Changes to a minibinder against a bacterial SnoaL-like domain-containing protein

The starting design was a 63-residue minibinder that tucked its N-terminal loop into a largely hydrophobic site on a bacterial SnoaL-like domain-containing protein and laid its first helix alongside. All structures and outcomes described here were predicted by a model, and none was measured.

Target sequence: MTAWPTPTTTTTTTTTTTGYHEELTDMSKTADKTAEKEIREHFEEWFRDAAAKDLDAVMTKIADDAVSYEHDAPLVYTGARAIRESCRQGFEVMAGELRWDIPDLRVMVRDDLAVSWGLNRMRAQEPGGEPVELWSRGTRVFQRIDGAWKMIHQHVSYPVDSETGRAATGLRPDR

Starting binder sequence: MPHFSQYAEIAKRLAEQRYKGSKDPEARRLLRDLLNANSEEFLDALRKLRDYARERGESFFLL

Co-folded model of the target and the binder:
């Protein structure tokens, strides 16, 4: 069996091609910045699609075999079908609009893999009522599949209050 | 993206906002049932609260 990979001793640290090295580094940085912009645009579309309760549009951004760890039971959602059903049930809960965003979104891209994190903000308000705001935290993993970025995993949670064992759903960022 | 549990949590808070202080024992019971519902019971509990509101000519923003 021919070994793959054969990692050893390829030196890329030589000083002999400084200009070449810089050019390769610049191309990689440009590609990563372009991909980060794509991921951020992906989120902006996602926020709009979710607010519109457009289930088909929301699901185009999720890989068929994605795995989701959600805020509560069950322990895991495996596959786009399970994730879709949970979203569909969520849309059934509210006739009114639920607005979702991530004001502090961070994105890191390396080649065909991307990771994002930030605090999810959910907002709703009945006519004549006070605004309701719910915060949680999320980390999401994306992979470029057939030229498109798809979410392959997410982990979203509330902190657990160690005194009560309950989800701490009332927390807010500073202030 | 919001899943069922986040919608349910928001719905509970909106329902509390409207019914927690209600003088009608039935409204308080229906709210308590919603707040204690597990994921399988939740939509049925929410629909019962919707029906309560409809019987009184109230809009029910959640459903």
């Amino acid at each position: 069996m021919t070994a793959w990979p054969t990692p050893t001793t390829t030196t890329t640290t030589t000083t002999t091609t400084t200009g070449y090295h810089e050019e390769l580094t610049d191309m990689s940085k440009t590609a990563d910045k372009t991909a980060e912009k794509e991921i951020r645009e992906h989120f902006e579309e996602w926020f709009r699609d979710a607010a519109a309760k457009d289930l088909d549009a929301v699901m185009t951004k999720i890989a068929d075999d994605a795995v989701s760890y959600e805020h509560d039971a069950p322990l895991v959602y495996t596959g786009a079908r399970a994730i879709r059903e949970s979203c569909r049930q969520g849309f059934e809960v509210m006739a009114g609009e639920l607005r979702w965003d991530i004001p502090d979104l961070r994105v890191m891209v390396r080649d065909d893999l991307a990771v994002s994190w930030g605090l999810n903000r959910m907002r709703a308000q009945e006519p004549g009522g006070e605004p309701v705001e719910l915060w949680s935290r999320g980390t999401r993993v994306f992979q470029r599949i057939d030229g498109a970025w798809k979410m392959i995993h997410q982990h979203v949670s509330y902190p657990v209050d160690s005194e009560t064992g309950r989800a701490a759903t009332g927390l807010r960022p500073d202030r | 993206m919001p899943h069922f549990s986040q919608y349910a949590e928001i719905a509970k808070r909106l329902a509390e906002q409207r019914y927690k202080g209600s003088k009608d024992p039935e409204a308080r019971r229906l709210l308590r049932d919603l707040l204690n519902a597990n994921s399988e019971e939740f939509l049925d509990a929410l629909r019962k609260l919707r029906d309560y509101a409809r019987e009184r000519g109230e809009s029910f923003f959640l459903l």

Binder M1 and P2 sat against target W100, while binder Y7 and I10 covered target M94 and L98. The third helix rested on target V93, and the C-terminal loop reached target G96 and E126. Each variant was compared with the parent sequence, the best design up to that point.

The first variant, H3→L, replaced an N-terminal loop histidine that hydrogen-bonded to target E70 and touched S86 and C87. It was predicted to improve binding and became the parent sequence. Leucine gave up the hydrogen bond but kept those neighbors and added target I83, suggesting that nonpolar contact was worth more here.

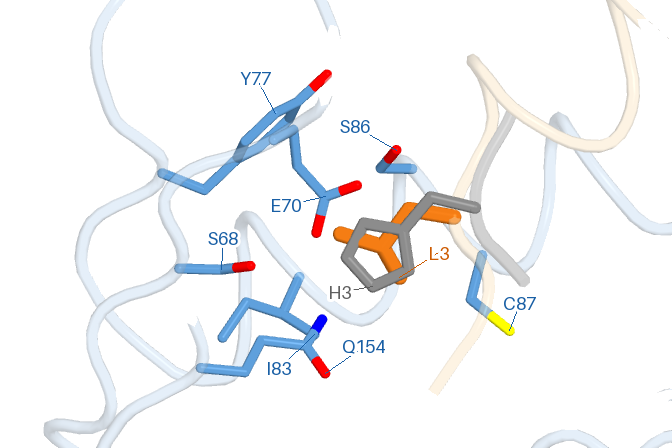
H3→L, with the old side chain gray, the new one orange and target residues, including E70, I83, S86 and C87, blue. Each close-up shows one of several predicted models, with close polar atoms joined by dashes; some don't hold up in repeat predictions, and the text doesn't count them.

P2→L/L3→V/Y7→W/E9→H altered the loop and first helix. P2 had touched target W100 and M122, L3 the target's I83 site, Y7 target F91 and L98, and E9 target L134 and T169. The calculation strongly disfavored this variant. The loop shifted, putting valine beside target W100 and M122, and binder M1 and F4 lost their backbone hydrogen bonds to target Q154 and S86. That rearrangement probably did the damage, though no single change could be blamed.

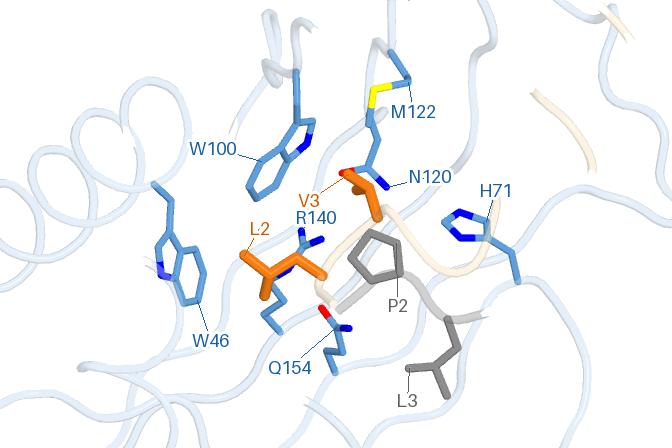
L3→V and P2→L near target W46, W100 and M122, with the old binder laid onto the new pose.

F4→L changed the start of the first helix, where phenylalanine lay against target Q89 and V93. The predicted effect was neutral, and the parent stayed. Leucine lost target V93 but kept Q89 and the backbone bonding to S86, so the ring seemed dispensable in this background.

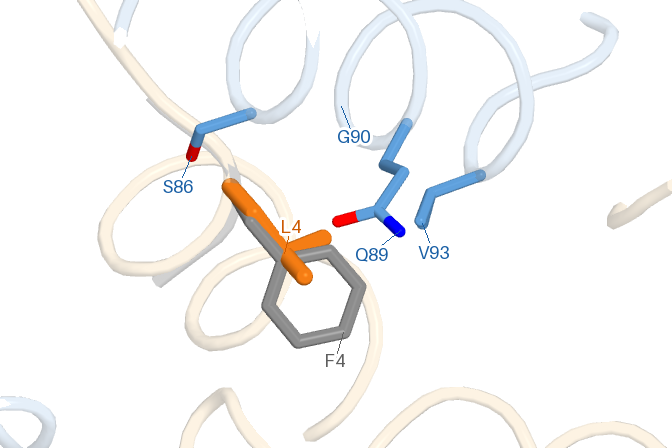
F4→L beside target S86, Q89 and V93.

In E9→R/L43→V/R47→F, the glutamate had hydrogen-bonded to target T169, while on the third helix L43 had grazed target V93 and R47 had formed a salt bridge with target E92. By the model, this variant was less likely to bind. R9 paired with target D72, but its bond to T169 was gone, and F47 found no steady partner. The new charge pair apparently did not repay the losses.

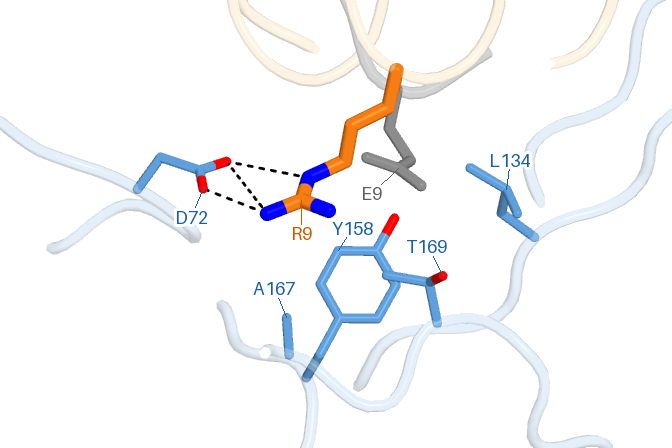
E9→R among target D72, Y158 and T169.

F61→S replaced a C-terminal loop residue that leaned on target E126 and bonded through its backbone to A95 and G96. Predicted binding was about the same, and the change was not kept. Serine preserved those contacts and added a hydrogen bond to target E126, perhaps an even trade for the ring.

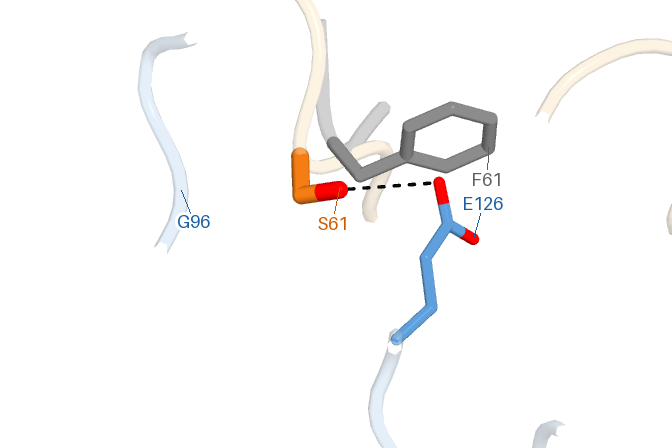
F61→S next to target G96 and E126.

R13→K exchanged a first-helix arginine that touched target V132 and bonded to both backbone and side chain of T169. The calculation had no clear preference, so the parent stood. Lysine kept target V132 and the bond to the T169 backbone, and added L134. Either long, positive side chain seemed to serve.

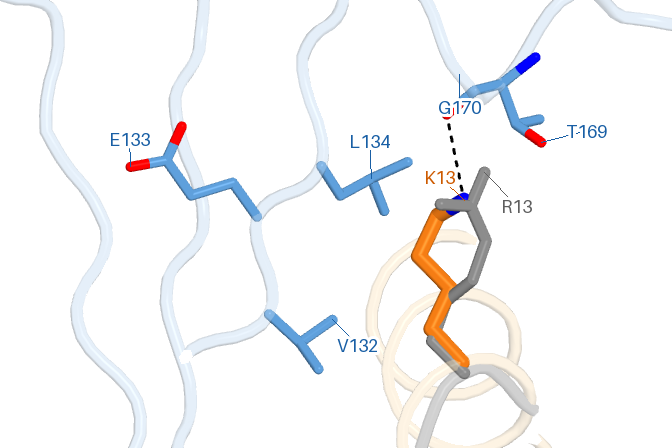
R13→K with target V132, L134 and T169.

M1→A/E9→L/R47→E/L62→Q spanned the binder. M1 had nestled among target W46, V58 and W100, E9 had bonded to target T169, R47 had paired with target E92, and L62 had touched target M94. The predicted effect was neutral, and nothing was carried forward. Alanine only skimmed the pocket, while L9 lay against target L134, Y158 and T169, and Q62 formed hydrogen bonds around target G96 and E126. Gains may have offset losses.

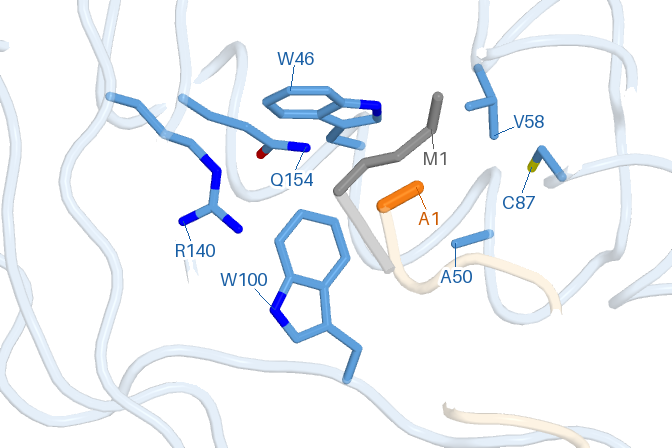
M1→A among target W46, V58 and W100.

Before L3→G/Q6→G/L62→F, L3 sat against target I83 and C87, Q6 touched target H71 and M122 and bonded to S136, and L62 met target M94. The variant was predicted to impair binding. All three new residues made only faint contact. Glycine offers no side chain to bury and makes a backbone more flexible, either of which could have contributed.

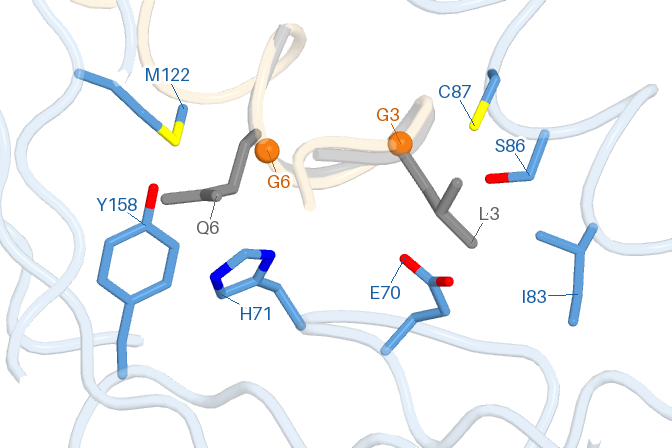
L3→G and Q6→G near target H71, I83, C87 and M122.

R13→K/K20→R/F60→V/L62→F changed the arginine at target T169, two loop residues without lasting target contacts, and the leucine at target M94. By the model it was about as likely to bind as the parent, which was retained. Lysine again reached target V132, L134 and T169, R20 and V60 stayed unengaged, and F62 brushed the surface. This hinted that the glycines, more than L62→F, had hurt the previous variant.

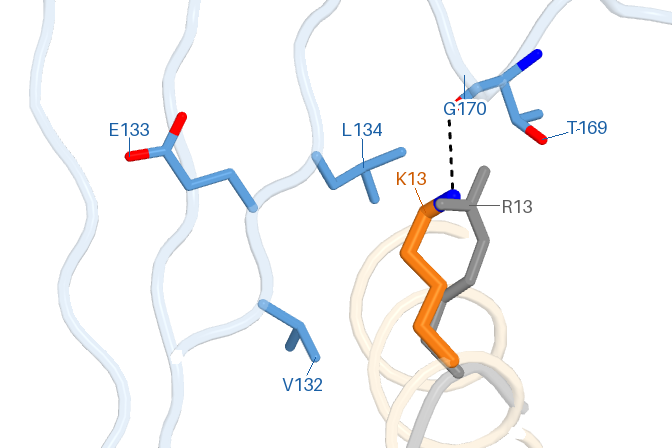
R13→K beside target V132, L134 and T169.

L3→N/Q6→M/I10→Y/F61→H replaced the leucine at target I83, the glutamine bonded to target S136, the isoleucine on target M94 and L98, and the phenylalanine at target E126. The predicted effect was strongly negative. N3 bonded to target E70 but lost I83, resembling the original histidine. M6 lacked the bond to target S136, Y10 traded target M94 for V132, and binder M1 lost its bond to target Q154. A polar residue at position 3 and extra bulk at 10 were plausible causes, but neither was isolated.

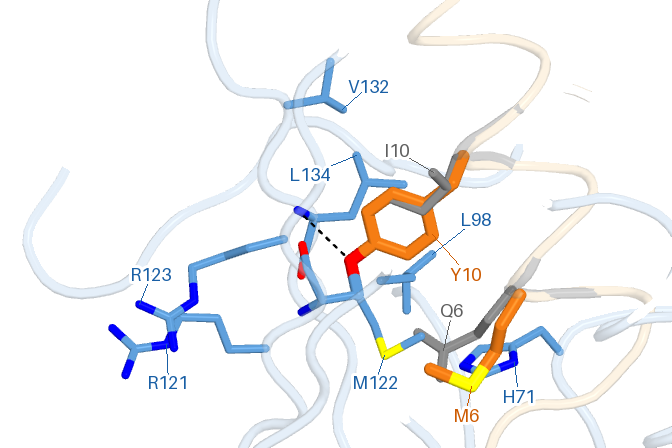
I10→Y and Q6→M among target H71, L98, M122 and L134.

L3→M acted alone on the leucine lying against target E70, I83, S86 and C87. It was neither favored nor disfavored by the calculation, and leucine stayed. Methionine kept target I83, lost C87 and extended to S68 and Y77, consistent with a site that accepted either sizable nonpolar side chain.

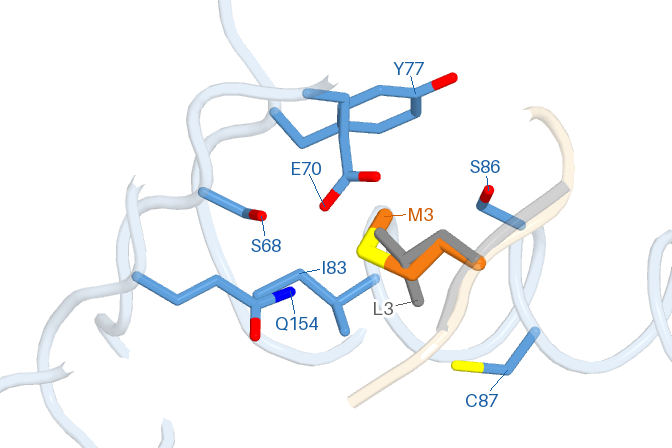
L3→M with target S68, Y77, I83 and C87.

In Q6→A/R13→K/L43→M, the glutamine had bonded to target S136, the arginine had bonded to target T169, and the leucine had lightly touched target E92 and V93. This variant was more likely to bind, by the model, and became the parent sequence. A6 and M43 made only light contact, while K13 lay along target V132, L134 and T169. Binder S5 gained a hydrogen bond to target E70, and binder R50 to the backbone of target E92 and V93. Since R13→K alone had been neutral, the gain probably involved the other changes or the combination.

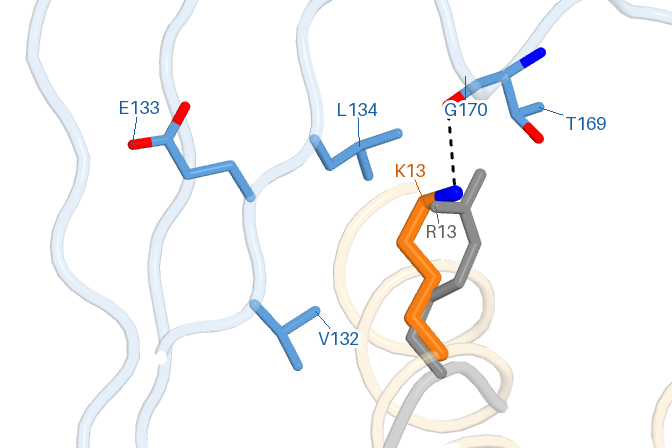
R13→K against target V132, L134 and T169.

K13→R/L46→F/R50→L/F61→Y changed the lysine at target T169, the leucine on target V93, the arginine bonded to the backbone of target E92 and V93, and the phenylalanine on target E126. The calculation disfavored it. R13 regained a bond to the target T169 side chain and F46 kept target V93, but L50 made no stable contact and Y61 moved to target G96. Losing the R50 bonds may have contributed.

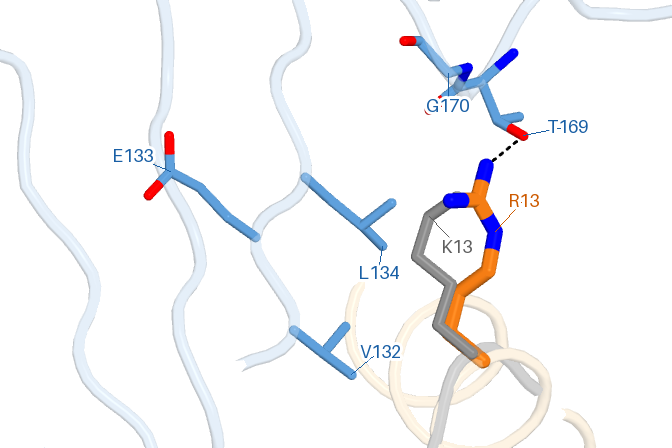
K13→R near target V132, L134 and T169.

L3→M/Y7→I/Q17→S replaced the leucine at target I83, the tyrosine on target F91, M94 and L98, and a first-helix glutamine bonded to the backbone of target E130. It was predicted to impair binding. Methionine sat as it had earlier, isoleucine kept the tyrosine's neighbors, and serine lost the hydrogen bond. With L3→M previously neutral, the smaller side chains at 7 and 17 were the likelier causes.

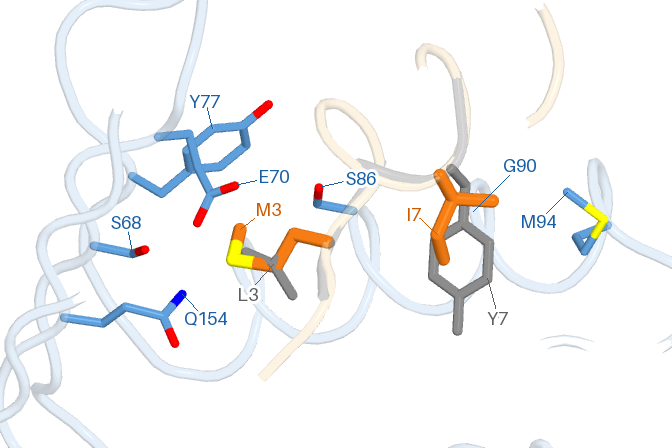
L3→M and Y7→I with target E70, Y77, G90 and M94.

In F4→L/L46→H/F61→S/L62→F, F4 had touched target Q89 and V93, L46 target V93, and F61 target E126, while L62 had grazed target V93 and M94. The calculation favored this variant, which became the parent sequence. L4 lay against target S86 and Q89, and H46 remained on target V93. S61 hydrogen-bonded to target A95, G96 and E126, and F62 settled against that same glutamate. A better-anchored tail may have helped, but F4→L and F61→S had each been neutral alone, and no single change earned the credit.

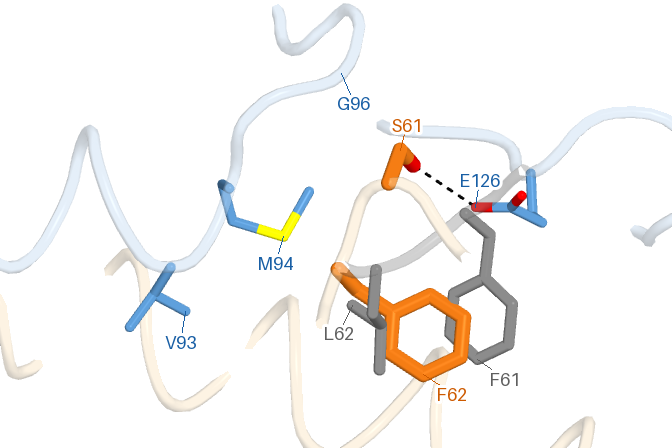
F61→S and L62→F beside target M94, G96 and E126.

Y7→W/A11→T/Q17→A/F62→L altered the tyrosine on target F91 and M94, the alanine on target M94, the glutamine bonded to target E130, and the phenylalanine on target E126. The predicted effect was negative. W7 exchanged target F91 for W100, T11 made only glancing contact, A17 lost target E130, and L62 shifted to target G96. A poorer fit around target M94 or the missing glutamine bond could have been responsible.

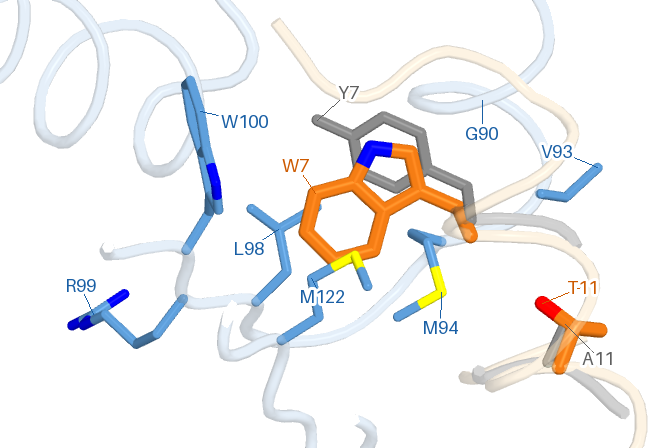
Y7→W and A11→T among target V93, M94, L98 and W100.

L4→F restored the original residue where leucine touched target S86 and Q89. By the model, this variant was less likely to bind. Phenylalanine kept those contacts and added target V93, so its own contacts did not explain the result. Elsewhere, binder S5 lost its bond to the target H71 backbone and binder I10 lost target M122. Because the two residues had been equivalent earlier, the preference for leucine apparently depended on the surrounding sequence.

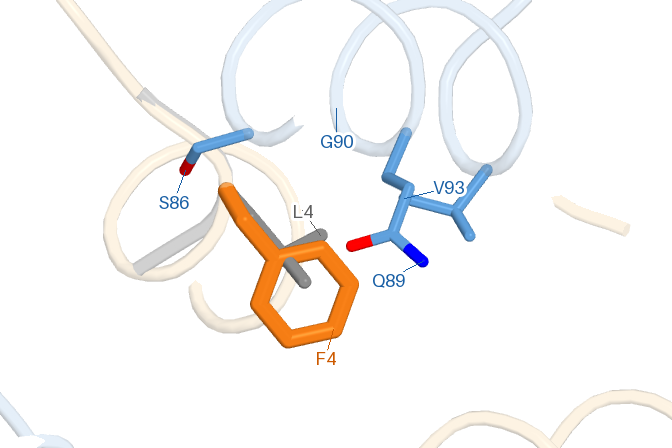
L4→F next to target S86, Q89 and V93.

The best design overall was the start with H3→L/F4→L/Q6→A/R13→K/L43→M/L46→H/F61→S/L62→F. By the model it was far more likely to bind than the starting design, and its interface was predicted with confidence.

Final binder sequence: MPLLSAYAEIAKKLAEQRYKGSKDPEARRLLRDLLNANSEEFMDAHRKLRDYARERGESFSFL

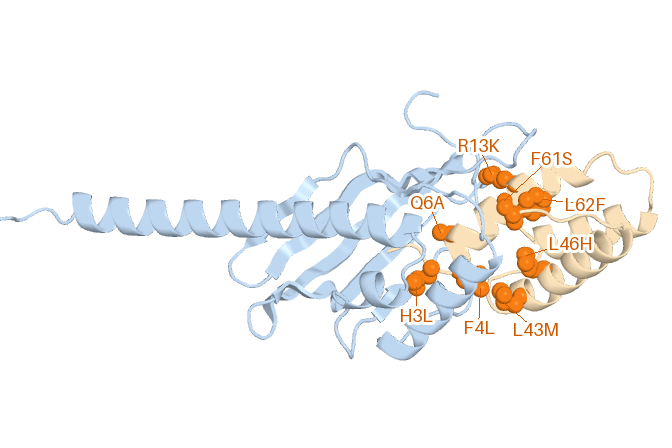
The whole final complex, with the target pale blue, the binder pale orange and side chains that differ from the start as orange spheres.

The predictions favored an interface carried by the binder's N-terminal loop and first helix. The clearest preference was for a sizable nonpolar side chain, leucine or methionine, at binder position 3 against target I83. Leucine suited position 4 in the final background, with its backbone bonded to target S86. Binder M1 and P2 occupied the pocket around target W46 and W100, and binder Y7 and I10 covered target M94, L98 and M122, although none was varied alone. Position 6 accepted alanine, and position 13 took lysine or arginine beside target T169. In combination, the calculation also favored serine at 61 and phenylalanine at 62 against target E126.

The disfavored combinations suggested avoiding small or polar residues at binder position 3, glycine at 6, replacements for P2, Y7 or I10, and side chains at 17 too short to reach the backbone of target E130.